Interviewer: The target is Retrovirus-related Pol polyprotein from transposon TNT 1-94, from Mesangiospermae.

Target sequence: MAMESSFVQPSVPKFDGYYDHWAMLMENFLRSKEYWNVVENGIPAAAEGGVLTEVQKKHIEDQKLKDLKAKNYLFQALDRSVLETILNKETSKSIWDSMRQKHQGATRVKQSHLQALRKEFENS

Starting binder: PIDPERLVRGAVEIQLAEGRDDPEGRAFWREAERRFARRLGISRREFRRLARRAMRELRAEAAQ

In silico complex, binder last:
């Protein structure tokens, strides 16, 4: 009897094979959560051999938490078959960069998919 | 190419779910409008027109 709960659910953009469209929406979603910076730039690293101040340590810890939350949203946005094509899932940045590298330019992705389907047809 | 109506609908869905009426929330939406309009190659006025249409469609679907 409840048809009004659609606006309560998370509005995470789902990847549907059209990377350019999805990436624009997903970037906006991550920006709305204030996670985009850690996705785009990664977690800040300490300078080699440097001593971190307490402020720097807290900042890095906050960024690590944001990274975990962003990664969780990316897992929600991508189905299992897509996630299995990503080799490095340690950070939200690594997942995002993998998606861009594999899928940027929707024409190349569609051509590769069509080529795989042709192979299946020819083998039968 | 990107379908402006489909993209704007997705952006409105995010805004409705995350909607904030405070100054920071309104500033975020204004920045999002600029980014989307630029990347879609449409005016901000046209973006807002599409957003109002998307809002009407989403509300009609919720009423079903």
């Amino acid at each position: 009897m409840a048809m009004e709960s659609s606006f309560v659910q998370p509005s995470v953009p789902k990847f549907d094979g059209y990377y350019d469209h999805w990436a624009m929406l997903m970037e906006n979603f991550l920006r709305s959560k204030e996670y985009w910076n850690v996705v785009e730039n990664g977690i800040p690293a300490a300078a080699e051999g440097g001593v971190l101040t307490e402020v720097q340590k807290k900042h890095i810890e906050d960024q690590k938490l944001k990274d975990l939350k962003a990664k969780n949203y990316l897992f929600q946005a991508l189905d299992r078959s897509v996630l299995e094509t990503i080799l490095n899932k340690e950070t939200s940045k690594s997942i995002w960069d993998s998606m861009r590298q594999k899928h940027q330019g929707a024409t190349r992705v569609k051509q590769s998919h069509l080529q795989a389907l042709r192979k299946e047809f020819e083998n039968s | 190419p990107i379908d402006p109506e489909r993209l704007v609908r997705g952006a409105v869905e995010i805004q409705l779910a995350e909607g904030r009426d405070d100054p920071e929330g309104r500033a975020f939406w204004r920045e999002a409008e600029r980014r989307f309009a630029r990347r879609l190659g449409i005016s901000r006025r046209e973006f807002r027109r599409l957003a109002r249409r998307a809002m009407r469609e989403l509300r009609a679907e919720a009423a079903q």

All structures and binding effects discussed here are predicted rather than measured.

Would swapping the starting binder for the R20E variant improve our hit?

Designer: Yes, an improvement is predicted, making this the incumbent. Neither side chain at this binder loop position holds a target contact, so the effect may be indirect. Binder E18 gains a hydrogen bond to target S11 and binder E24 settles against target K33, although binder R39 loses its salt bridge to target E27.

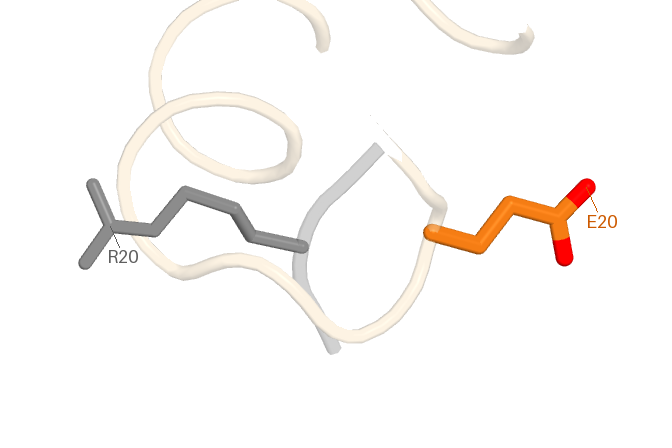
R20E, with the old side chain gray and overlaid on the new pose, and the new one orange; target residues, otherwise blue, are too distant to appear. Dashes in these pictures mark polar contacts in a single prediction; some don't hold up in repeat predictions, and the text doesn't count them.

Interviewer: Which direction does binding move with I14Y/E24D?

Designer: Sharply downward, in the prediction. In the binder's first helix, I14 rests against target P13 and L25. Tyrosine leaves L25 for S11, V12 and P13, and binder A17 and E18 lose target S11. The shorter D24 also gives up a salt bridge to target K33. Either change could be responsible.

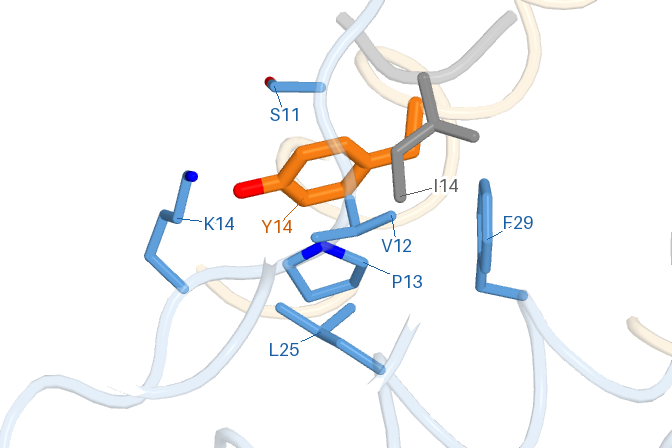
I14Y with target S11, V12, P13 and L25.

Interviewer: Is G10S tolerated without loss of affinity?

Designer: Yes, and predicted affinity even improves, so it carries forward. Glycine in the first helix only grazes target L25. Serine sits against it and hydrogen-bonds to target H21, suggesting room for a small polar group.

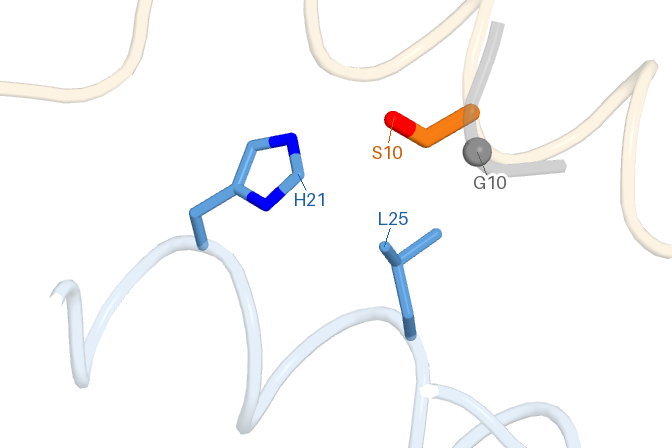
G10S with target H21 and L25.

Interviewer: Before I put Q15N/D22S on the order sheet, does it hurt binding?

Designer: No, it's predicted to be essentially neutral, and the incumbent stays. Neither binder position, in the first helix and the following loop, engages the target steadily before or after. Binder R35 loses a hydrogen bond to target N28 at no apparent cost.

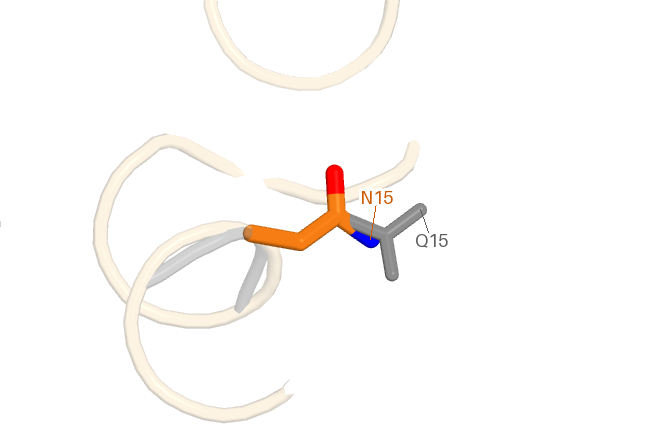
Q15N, with the old binder overlaid on the new pose and no target residue nearby.

Interviewer: Would swapping the incumbent for D22S/M55R improve our hit?

Designer: Yes, modelled binding improves, and both changes are kept. The contacts don't explain why: neither the loop position nor position 55 in the third helix has a lasting target partner, and some contacts elsewhere disappear. M55R is tempting to credit, but this design doesn't isolate it.

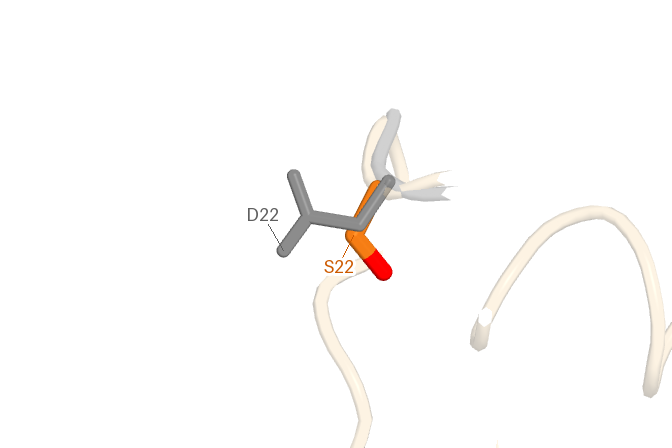
D22S, with no target residue close enough to draw.

Interviewer: Which way does binding move with R6V/I14W?

Designer: Far downward, by the prediction. Binder V6 trades arginine's salt bridge with target D16 for contact with H21. Binder W14 leaves target L25, reaches F29 and hydrogen-bonds to the S11 backbone, while binder A17 and E18 lose S11. That echoes the tyrosine design, though the two changes here can't be separated.

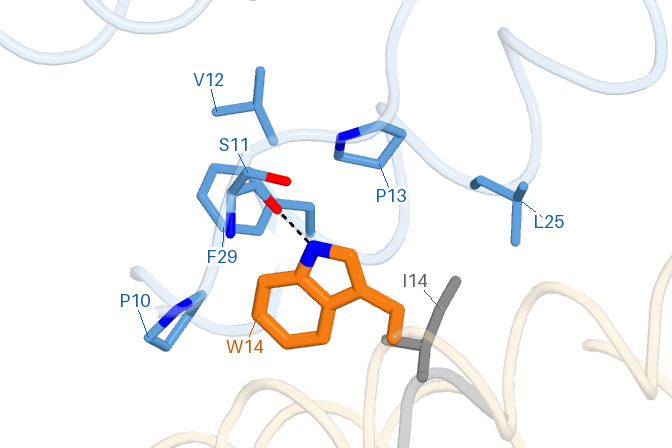
I14W with target S11, P13, L25 and F29.

Interviewer: Is R39E tolerated without loss of affinity?

Designer: No, much of the predicted affinity is lost. In the incumbent, R39 on the second helix lies against target M24 and again forms a salt bridge with E27. Glutamate would plausibly repel E27, but the variant has no reliable pose to inspect.

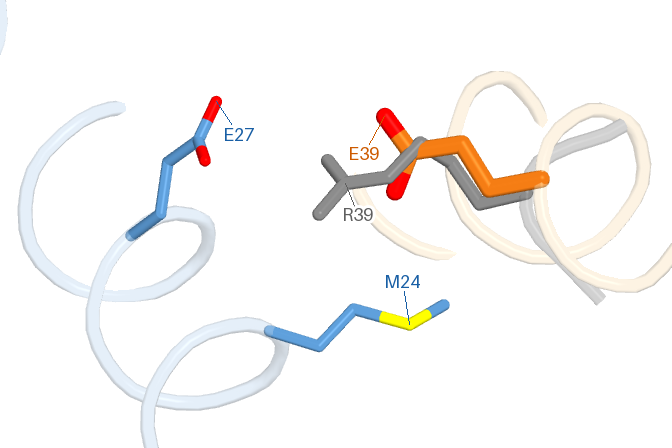
R39E overlaid on the earlier pose, with target M24 and E27.

Interviewer: Before I order F28T, does it hurt binding?

Designer: Yes, computed binding suffers badly. Binder F28, in the second helix, covers target N28, F29 and S32, with a backbone hydrogen bond to N28. Threonine probably cannot replace that broad ring and is less suited to a helix. The variant's placement is uncertain.

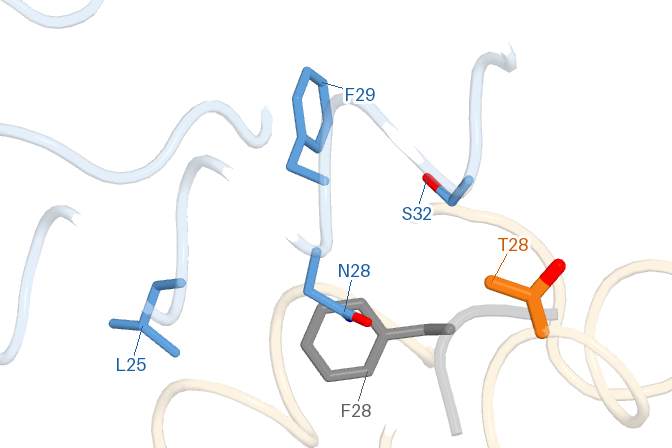
F28T with target L25, N28, F29 and S32.

Interviewer: Would replacing the incumbent with R6Q improve our hit?

Designer: No, it's a lateral move in the prediction, so R6 stays. Glutamine gives up the salt bridge to target D16 and only brushes Y18 and H21. That charge pair appears dispensable, perhaps because water competes for both partners.

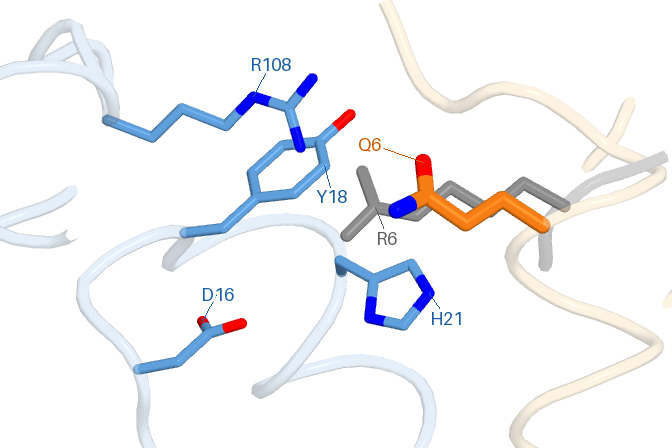
R6Q with target D16, Y18 and H21.

Interviewer: Which direction does binding move with I2P?

Designer: Steeply downward, as modelled. In the binder's opening loop, I2 touches target D20, whereas proline meets H21. Binder E31 also loses target R31 and S32, and binder L40 loses target M24. Proline's rigid backbone may disturb how the interface seats.

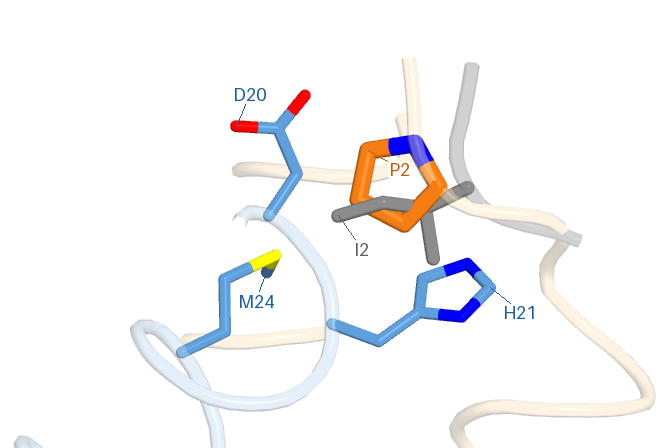
I2P with target D20, H21 and M24.

Interviewer: Is L40Y tolerated without loss of affinity?

Designer: No, a large loss is predicted. L40, in the binder's second helix, makes a hydrophobic contact with target M24, while tyrosine finds no steady partner. The binder shifts, parting its L7 from target H21 and its R39 from target M24. The ring may not fit.

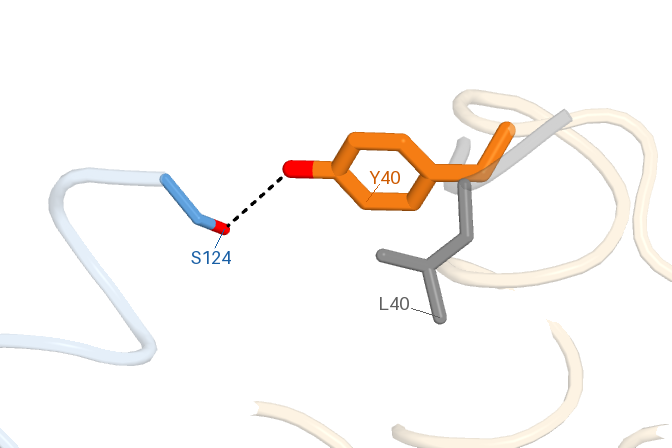
L40Y, with the old binder overlaid on the new pose and target S124 drawn.

Interviewer: Before E31K/R39K goes on the order sheet, does it hurt binding?

Designer: Yes, binding is expected to suffer greatly. Binder K31 still touches target R31 and S32, but now puts a positive charge beside that arginine. Binder K39 keeps target M24 but loses the E27 salt bridge, and binder L40 loses M24. Repulsion and the missing contacts could each contribute.

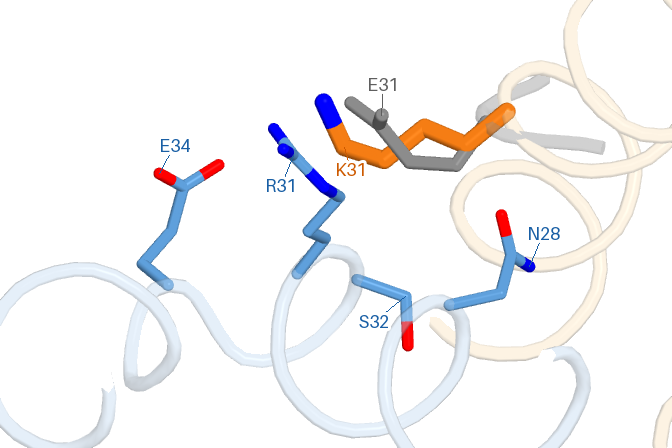
E31K with target N28, R31, S32 and E34.

Interviewer: Would swapping the incumbent for A17Y improve our hit?

Designer: No, it's a major predicted setback. A17, in the first helix, sits against target S11. Tyrosine extends to Q9 and P10 as well, but the binder moves, separating its E31 from target S32 and its L40 from target M24. The extra reach seems to cost the second helix its fit.

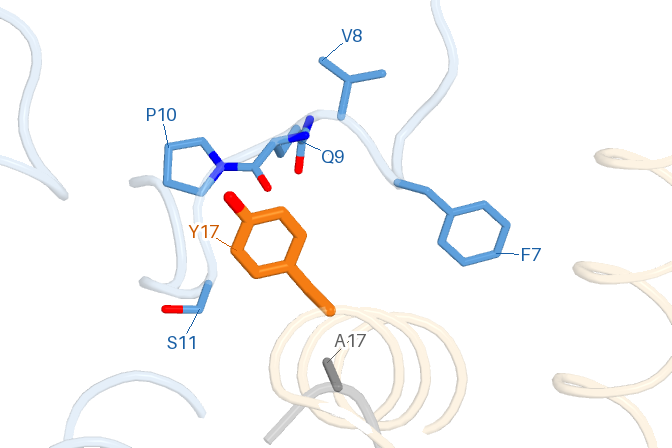
A17Y with target Q9, P10 and S11.

Interviewer: Where does binding go with L40F?

Designer: Far downward, the prediction says. No dependable pose emerges once leucine's contact with target M24 is disturbed. Since both aromatics fare poorly, ring size or shape is a likelier problem than tyrosine's hydroxyl.

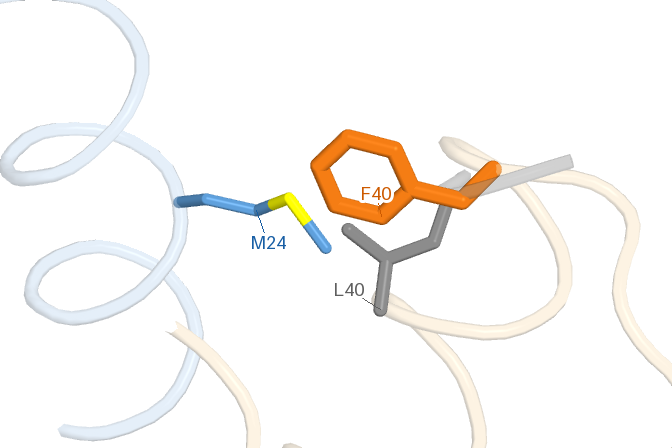
L40F overlaid on the earlier pose, with target M24.

Interviewer: Is I14W alone tolerated without loss of affinity?

Designer: No, computed affinity falls heavily even without R6V. Tryptophan keeps target P13 but exchanges L25 for F29. Binder A17 loses target S11, and binder E18 loses its salt bridge to target K33. As with tyrosine, a bulky ring seems to unseat its neighbours.

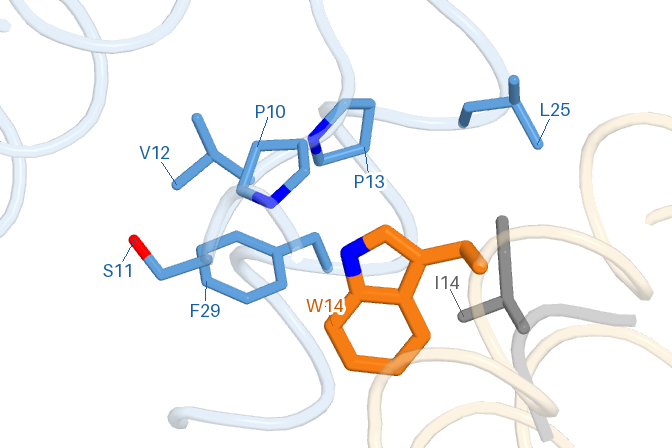
I14W with target S11, P13, L25 and F29.

Interviewer: Before I order F36N, does it hurt binding?

Designer: Yes, severely, according to the prediction. Binder F36, in the second helix, nestles against target M24, L25 and N28. Small, polar asparagine probably leaves that largely hydrophobic patch uncovered, though the variant cannot be placed with confidence.

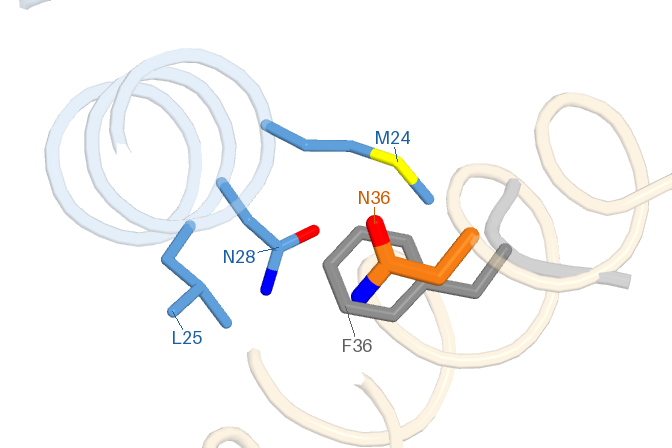
F36N overlaid on the earlier pose, with target M24, L25 and N28.

Interviewer: Which design comes out best overall?

Designer: The one carrying G10S/R20E/D22S/M55R, which is predicted to bind far better than the start, with a confidently modelled interface.

Its sequence: PIDPERLVRSAVEIQLAEGEDSPEGRAFWREAERRFARRLGISRREFRRLARRARRELRAEAAQ

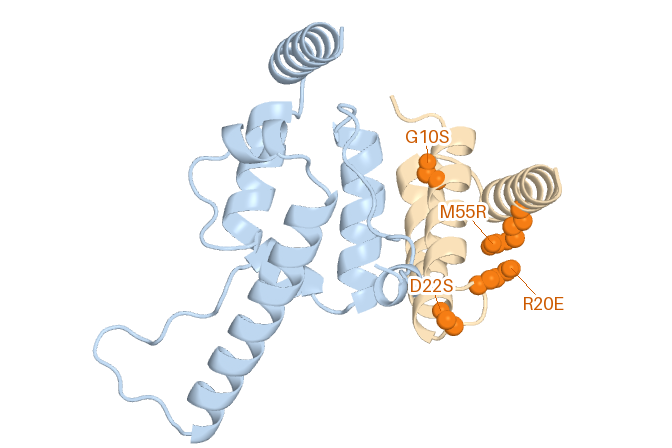
The final complex, with the target pale blue, the binder pale orange and the side chains that differ from the start as orange spheres.

Interviewer: What does this target want from a binder?

Designer: The predictions favor closely fitted hydrophobic side chains: binder L7 and F36 over target M24 and L25, leucine at 40 against M24, isoleucine at 14 against P13 and L25, and phenylalanine at 28 across N28, F29 and S32.

Around these, they favor a small hydrogen-bonding serine at binder position 10 for target H21, and arginine at 39 near target E27. The best design also keeps binder E18 by target S11 and K33, and binder E31 by target R31. Position 6 accepts glutamine, while R20E and the D22S/M55R pair help without steady contacts.

They argue against aromatic rings at binder positions 14, 17 and 40, small polar replacements at 28 and 36, a negative charge at 39, and proline at 2.